Interviewer: The target is a monooxygenase from Roseobacteraceae: MITEIVTFKVPRTMPREAVLEAFEDSAAAWRAHPKLRRKAYLFDAEAGIAGGVYSWDSIADAKAAHGEDFLARVERVFGSRPTFQYFETPLIVENARDAG

The starting nanobody, numbered sequentially along its chain, is: EVQLVESGGGLVQPGRSLTLSCAASGFTFSKGLVGWYRQAPGKQRELVAAIHGDKIKYADSVKGRFTISRDNAKNSIYLQMNSLRPEDTALYYCAKLIFRNSLDPFGAVPDYWGQGTQVTVSS

The two are predicted to dock like this:
């Protein structure tokens, strides 16, 4: 199990709802991805940082999903280059959720 | 996923009209900022027209000749091209745009593209 953290800068002029729209537009492809276990989208509007936390079986799967097309899209939509961090994930704790 | 499929391109004589269509899916169409771009041989892809809600923008070169419209019930965008000129010859792309600059009502960048449809204006 591999945890991948991807972060990139967001333009100061880009409104929150546009950032969220860009996330939503990409979500269907991630839902259909055969190797991705989980993705959490990240946004810190004050710092101007967006990204994602991804769970994969392997680093190879993570790198294949985040190739040149992904980099080009981040540069096109957000005007920045992403940073990638990879962690082995030896333990996961998942708690029961309350009814919503 | 976001998908855009253009149709309606062809060969036409100068002064004639052509209507391009774009079928869109994979996003909330009524809220989307969508538009048409074109790329002539040896040139960069340029914005032709964009629509966001009730707001519309045209490139100066097509203003008064082209009309963009949207049919939310059919998830479709149209480009009516009248008084076509040889310089309108290009590959026309439908695009989904993302708004990037709140200081400019059309400060947006394309995120997703269709395959393009060829328009050739020649006598």
């Amino acid at each position: 199990m591999i945890t991948e953290i991807v972060t990139f800068k967001v333009p100061r002029t880009m409104p929150r709802e546009a950032v969220l729209e860009a996330f939503e537009d990409s979500a269907a492809a991630w839902r259909a991805h055969p190797k991705l276990r989980r993705k959490a989208y990240l946004f810190d509007a004050e710092a101007g940082i967006a990204g994602g936390v991804y769970s994969w079986d392997s680093i190879a799967d993570a790198k294949a999903a985040h190739g040149e097309d992904f980099l080009a899209r981040v540069e096109r939509v957000f005007g920045s280059r992403p940073t990638f961090q990879y962690f082995e994930t030896p333990l996961i704790v998942e708690n029961a959720r309350d009814a919503g | 996923e976001v998908q855009l499929v253009e149709s309606g391109g062809g060969l036409v004589q100068p002064g004639r009209s052509l209507t391009l269509s774009c079928a869109a899916s994979g996003f909330t169409f009524s809220k989307g900022l969508v538009g048409w771009y074109r790329q002539a041989p040896g040139k960069q892809r340029e914005l032709v027209a964009a629509i966001h809600g009730d707001k519309i923008k045209y490139a100066d070169s097509v203003k008064g000749r082209f009309t963009i419209s949207r049919d939310n019930a059919k998830n479709s965008i149209y480009l009516q091209m009248n008084s076509l000129r040889p310089e309108d010859t290009a590959l026309y792309y439908c695009a989904k745009l993302i708004f990037r600059n709140s200081l400019d009502p059309f400060g947006a960048v394309p995120d997703y593209w269709g395959q393009g449809t060829q328009v050739t204006v020649s006598s």

Designer: All structures here, and the effects of all mutations, are inferred from a model's predictions rather than measured.

Interviewer: What do Lys96Asn and Asp111Asn do in the binder's CDR3 loop?

Designer: Predicted binding is far weaker. Lys96 forms salt bridges with target Glu21 and Asp25, and Asp111 with target Arg73 and Arg76. Neutral asparagines cannot pair charges, which may be why the model no longer places the binder reliably. The starting design remains the current lead.

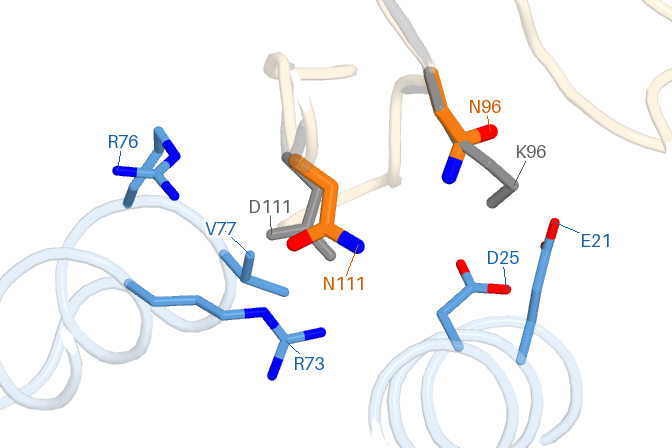
Lys96Asn and Asp111Asn overlaid on the earlier pose, with old side chains gray, new ones orange, and target Glu21, Asp25, Arg73 and Arg76 blue. These views use one predicted model apiece and draw its polar contacts as dashes; the text goes by what most predictions agree on, which may be fewer bonds.

Interviewer: What about Arg100Ile with Asn101Leu, in the same loop?

Designer: The model finds this candidate much less likely to bind. Arg100 rests against target Pro11 and Met14, hydrogen bonds to the Arg76 backbone, and uses its own backbone to bond with Thr13 and Met14. Asn101 touches target Thr13. The new arrangement is uncertain, but isoleucine cannot supply arginine's side-chain hydrogen bond.

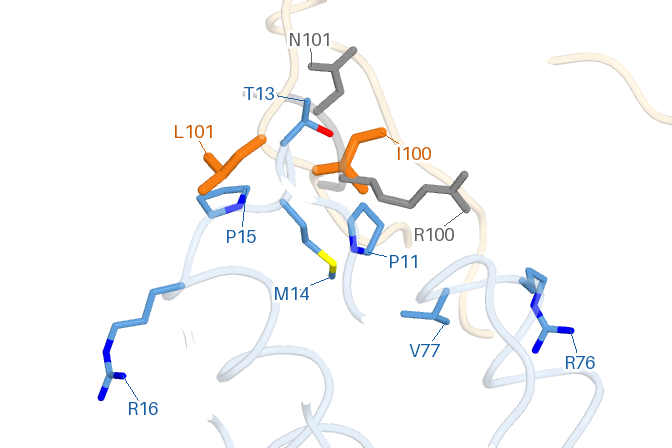
Arg100Ile and Asn101Leu overlaid on the earlier pose, near target Pro11, Thr13, Met14 and Arg76.

Interviewer: And Asp111Thr with Tyr112Pro, at the end of CDR3?

Designer: The pair is computed to be strongly unfavorable, with no dependable binding geometry. Threonine lacks the charge for Asp111's salt bridges, while proline removes the ring lying against target Asp25 and may distort the backbone.

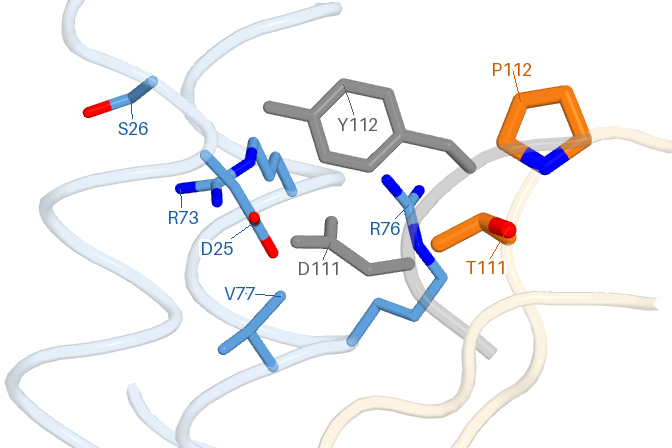
Asp111Thr and Tyr112Pro with target Asp25, Arg73 and Arg76.

Interviewer: How do Arg100Glu and Tyr112Asn fare?

Designer: Predicted binding falls sharply, and the binder's position becomes unclear. Glutamate cannot donate a hydrogen bond to the target's Arg76 backbone, and asparagine offers target Asp25 less surface than tyrosine. Either loss could matter.

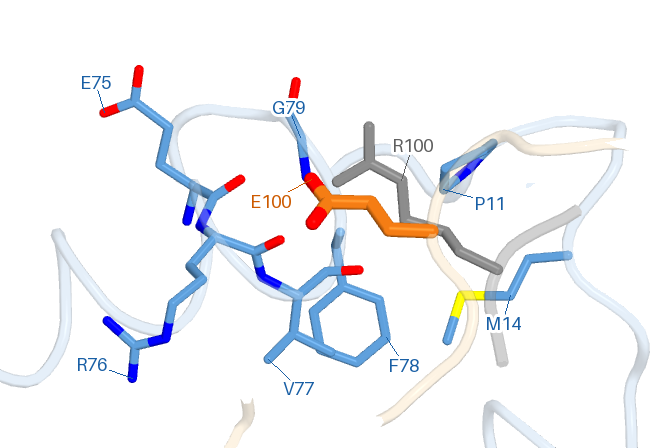
Arg100Glu overlaid on the earlier pose, near target Pro11, Met14 and Arg76.

Interviewer: What happens with Ser102Gln and Pro110Glu, both in CDR3?

Designer: Predicted binding is weaker. Both positions keep their main-chain hydrogen bonds, to target Thr13 and Arg76 respectively. Serine's side-chain bond to Thr13 disappears, while Gln102 meets target Pro15 and binder Trp113 meets target Arg76. Losing that bond, or proline's rigidity, may outweigh the added packing.

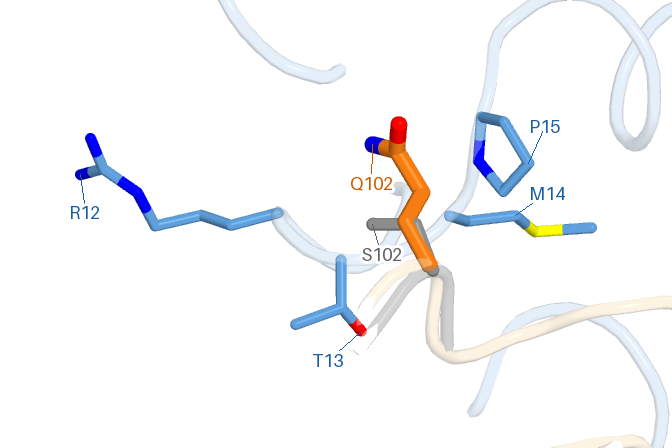
Ser102Gln beside target Thr13, Met14 and Pro15.

Interviewer: And Phe27Ile in CDR1, with Phe99Leu in CDR3?

Designer: By the model, binding is far less likely, and no clear complex emerges. Phe99 lies against target Pro15, whereas Phe27 only grazes target Asp25. Aromatic rings stack well on proline, so I suspect position 99, though the mutations are not separated.

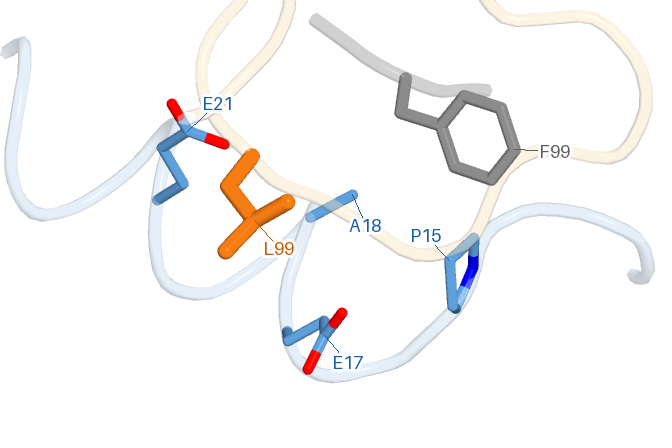
Phe99Leu overlaid on the earlier pose, near target Pro15 and Ala18.

Interviewer: What of Ile98His and Tyr112Thr in CDR3?

Designer: They are computed to be highly unfavorable, leaving the placement unresolved. Ile98 nestles against target Glu21, Ala22 and Val77, where a polar histidine may fit poorly. Threonine also removes the ring beside target Asp25.

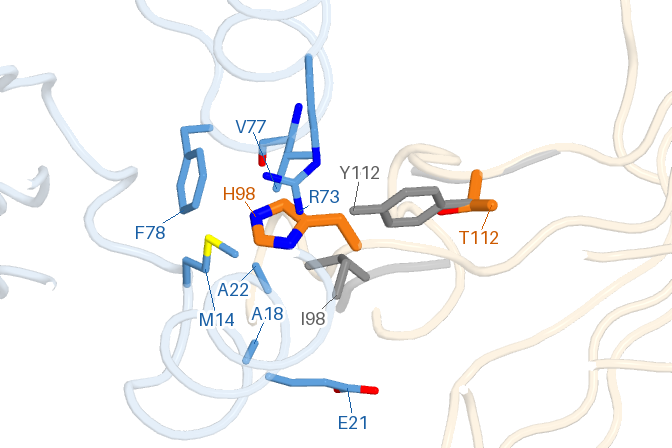
Ile98His and Tyr112Thr overlaid on the earlier pose, near target Glu21, Ala22 and Val77.

Interviewer: Suppose CDR3 takes Lys96Gly and Val109Leu.

Designer: Predicted binding is much weaker, without a trustworthy structure. Glycine eliminates the salt bridges to target Glu21 and Asp25 and may loosen the loop. Val109 only brushes target Arg76 and Val77, but leucine's bulk could contribute.

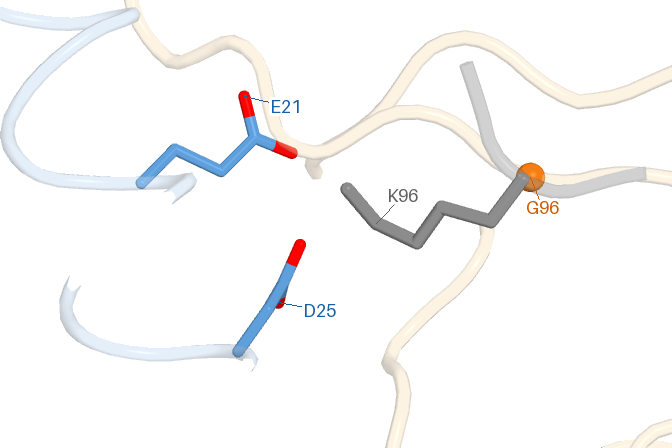
Lys96Gly overlaid on the earlier pose, opposite target Glu21 and Asp25.

Interviewer: How about Phe27Tyr with Asp111Ser?

Designer: This candidate is less likely to bind, by the model, and its contacts are uncertain. Tyrosine adds only a hydroxyl at the interface's edge, so serine's lack of charge toward target Arg73 and Arg76 seems the likelier cause.

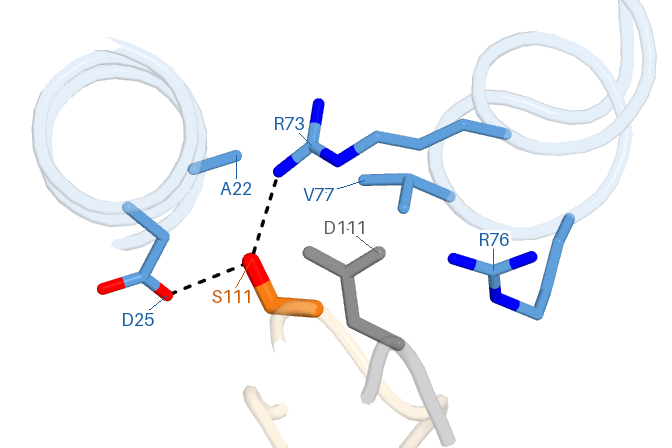
Asp111Ser with target Asp25, Arg73 and Arg76.

Interviewer: And Phe27Leu with Arg100Tyr?

Designer: Expected binding drops steeply, and the model settles on no arrangement. Phe27 has little target contact to lose. A rigid tyrosine probably cannot follow arginine's path past target Pro11 and Met14 to the Arg76 backbone.

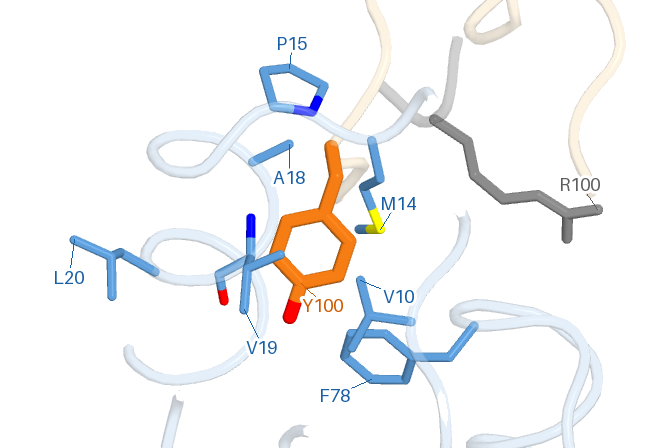
Arg100Tyr overlaid on the earlier pose, near target Met14, Pro15 and Phe78.

Interviewer: What do Phe27Asn and Asp111Glu give?

Designer: Weaker predicted binding, with the binder's position in doubt. Glutamate keeps the charge, but its extra length may misalign it with target Arg73 and Arg76. Alternatively, replacing Phe27 with a small polar residue may unsettle CDR1.

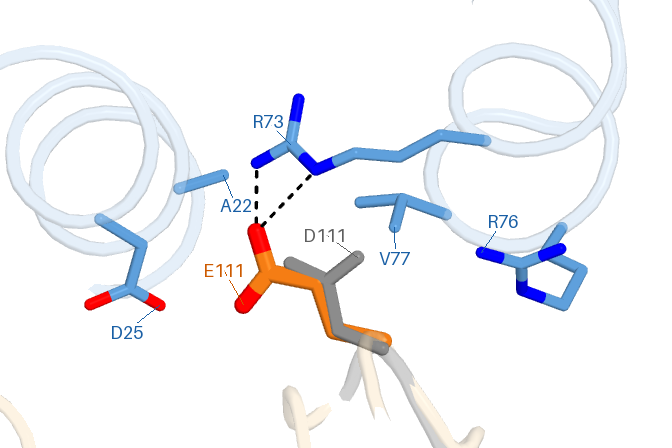
Asp111Glu with target Asp25, Arg73 and Arg76.

Interviewer: What about Gly32Leu in CDR1, with Arg100Asn?

Designer: The computed effect is very unfavorable, and the new contacts cannot be read. Gly32 just reaches target Glu21, so leucine might crowd that spot. Asparagine is probably too short to replace arginine's link to target Arg76.

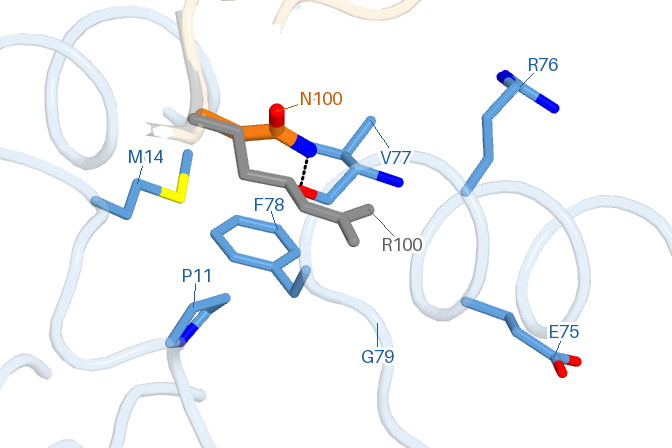
Arg100Asn with target Pro11, Met14 and Arg76.

Interviewer: And Asp111Gln with Tyr112Glu?

Designer: Binding becomes far less likely in the model, which finds no convincing fit. Glutamine cannot form Asp111's salt bridges, and Glu112 would put a negative charge where tyrosine meets target Asp25, plausibly repelling it.

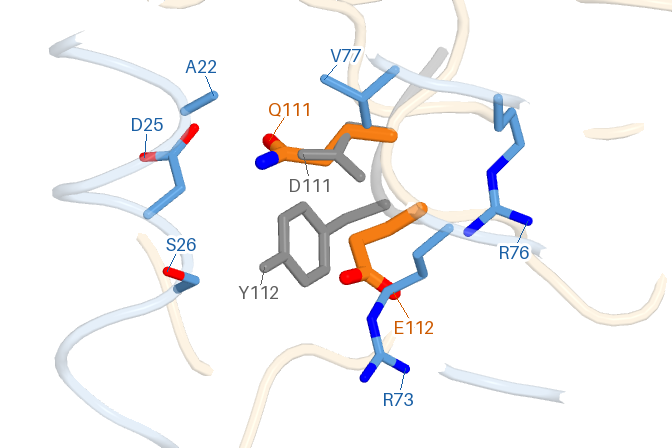
Asp111Gln and Tyr112Glu with target Asp25, Arg73 and Arg76.

Interviewer: How do Leu103Tyr and Phe106Trp fare, in the middle of CDR3?

Designer: Predicted binding is stronger, and this candidate becomes the current lead. Neither original residue touches the target consistently. Tyr103 now lies against target Pro15 and hydrogen bonds to Glu17, while Trp106 makes no lasting contact. The binder's framework Trp113 also gains contact with target Arg76.

In exchange, Lys96 loses its packing against target Asp25 but keeps its salt bridges, and Asn101 and the Ser102 side chain release target Thr13. Tyrosine's contacts are a plausible explanation, but an indirect effect of Trp106 is possible.

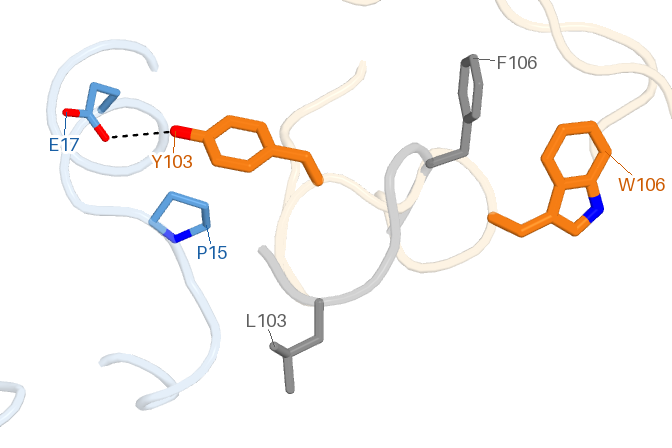
Leu103Tyr and Phe106Trp with target Pro15 and Glu17, the old binder overlaid on the new pose.

Interviewer: On that background, what do Lys96His and Ser102Met do?

Designer: They greatly weaken predicted binding and leave the complex ill defined. Histidine is shorter than lysine and mostly neutral, so probably a poor partner for target Glu21 and Asp25. Ser102 holds target Thr13 through its backbone, which methionine could in principle also do.

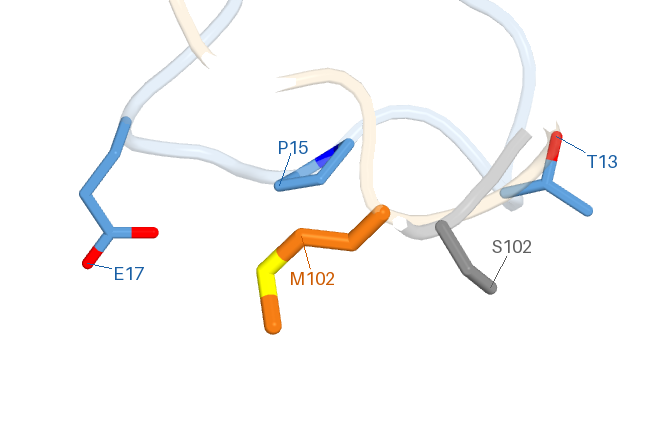
Ser102Met overlaid on the earlier pose, near target Thr13, Pro15 and Glu17.

Interviewer: And Arg100Leu with Asp111Tyr?

Designer: This pair is computed to be far less favorable than the current lead, with no reliable placement. Leucine cannot make Arg100's side-chain bond to the target's Arg76 backbone, and tyrosine gives up the salt bridges, so both holds on that helix probably suffer.

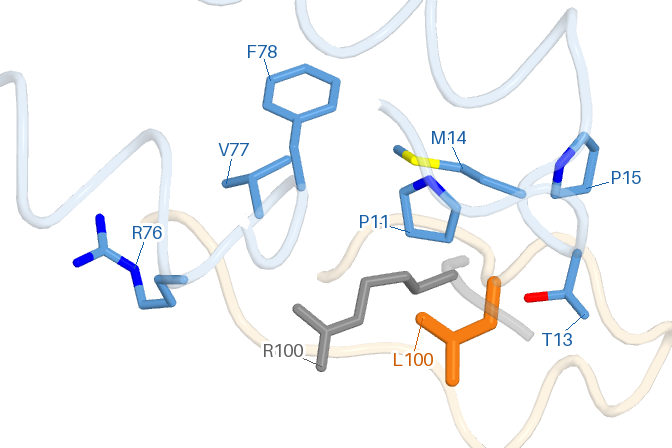
Arg100Leu overlaid on the earlier pose, near target Pro11, Met14 and Arg76.

Interviewer: What about Ser102Asn with Tyr103Phe?

Designer: Predicted binding is about the same, so the current lead stays. Asn102 preserves the backbone bond with target Thr13. Phe103 still covers target Pro15 but loses the hydrogen bond to Glu17, suggesting that the ring matters more than the hydroxyl.

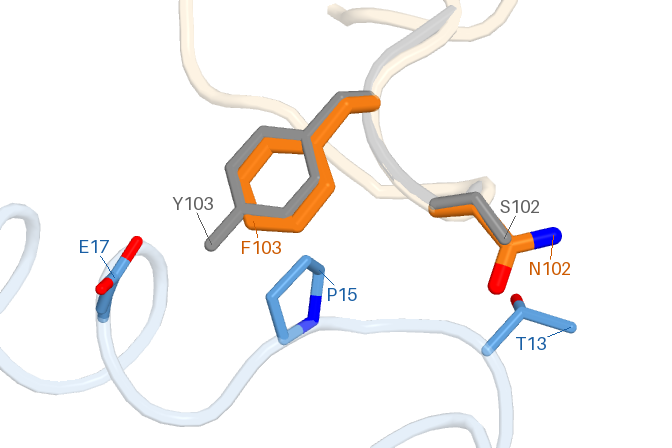
Ser102Asn and Tyr103Phe with target Thr13, Pro15 and Glu17.

Interviewer: And Ile98Val with Ser102Gly?

Designer: The candidate is more likely to bind, by the model, and becomes the current lead. Where Ile98 touches target Glu21 and Ala22, the smaller valine touches Val77, a hydrophobic match. Gly102 retains the backbone bond with target Thr13. Glycine's flexibility or valine's size may ease the fit, but the contacts do not tell which.

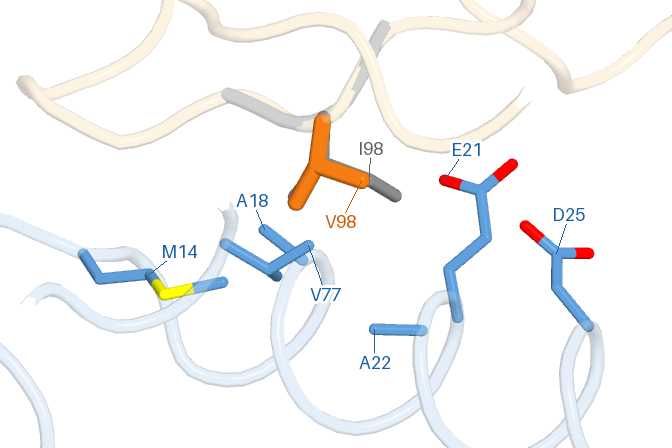
Ile98Val among target Glu21, Ala22 and Val77.

Interviewer: Which design is best overall?

Designer: The one carrying Ile98Val, Ser102Gly, Leu103Tyr and Phe106Trp: EVQLVESGGGLVQPGRSLTLSCAASGFTFSKGLVGWYRQAPGKQRELVAAIHGDKIKYADSVKGRFTISRDNAKNSIYLQMNSLRPEDTALYYCAKLVFRNGYDPWGAVPDYWGQGTQVTVSS

Its predicted binding is far stronger than the starting design's, though confidence in the modelled interface is moderate. Tyr103 keeps target Pro15 without the Glu17 hydrogen bond, and Tyr112 adds a hydrogen bond to the target's Asp25 backbone.

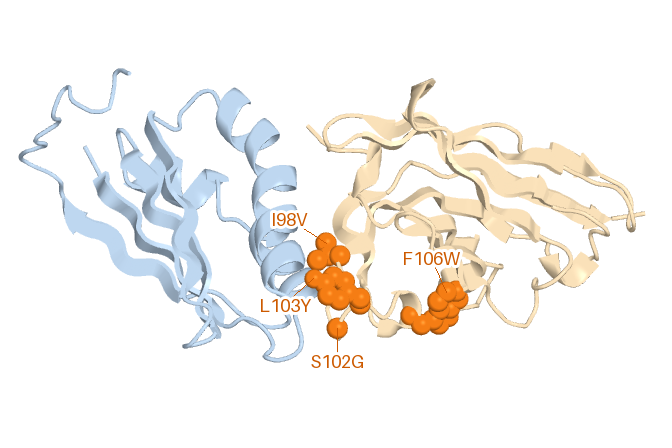
The final complex, with the target pale blue, the binder pale orange and side chains that differ from the start as orange spheres.

Interviewer: So what does this target want from a binder?

Designer: The predictions favor an interface carried by CDR3, with matched charges: binder Lys96 facing target Glu21 and Asp25, and binder Asp111 facing target Arg73 and Arg76. They favor arginine at 100, a long hydrogen-bond donor spanning from the target's loop around Met14 to its Arg76 backbone.

Around these, they favor aromatic rings at 99 and 103 against target Pro15, tyrosine at 112 against target Asp25, and a compact hydrophobic residue at 98 against target Val77. Position 102 bonds through its backbone, so glycine suffices.

Because the mutations come in pairs, each residue's role is an inference. Still, the predictions argue against removing the charges at 96 and 111, replacing Arg100, or stripping the rings from 99 and 112. They favor keeping those residues and adjusting their neighbors.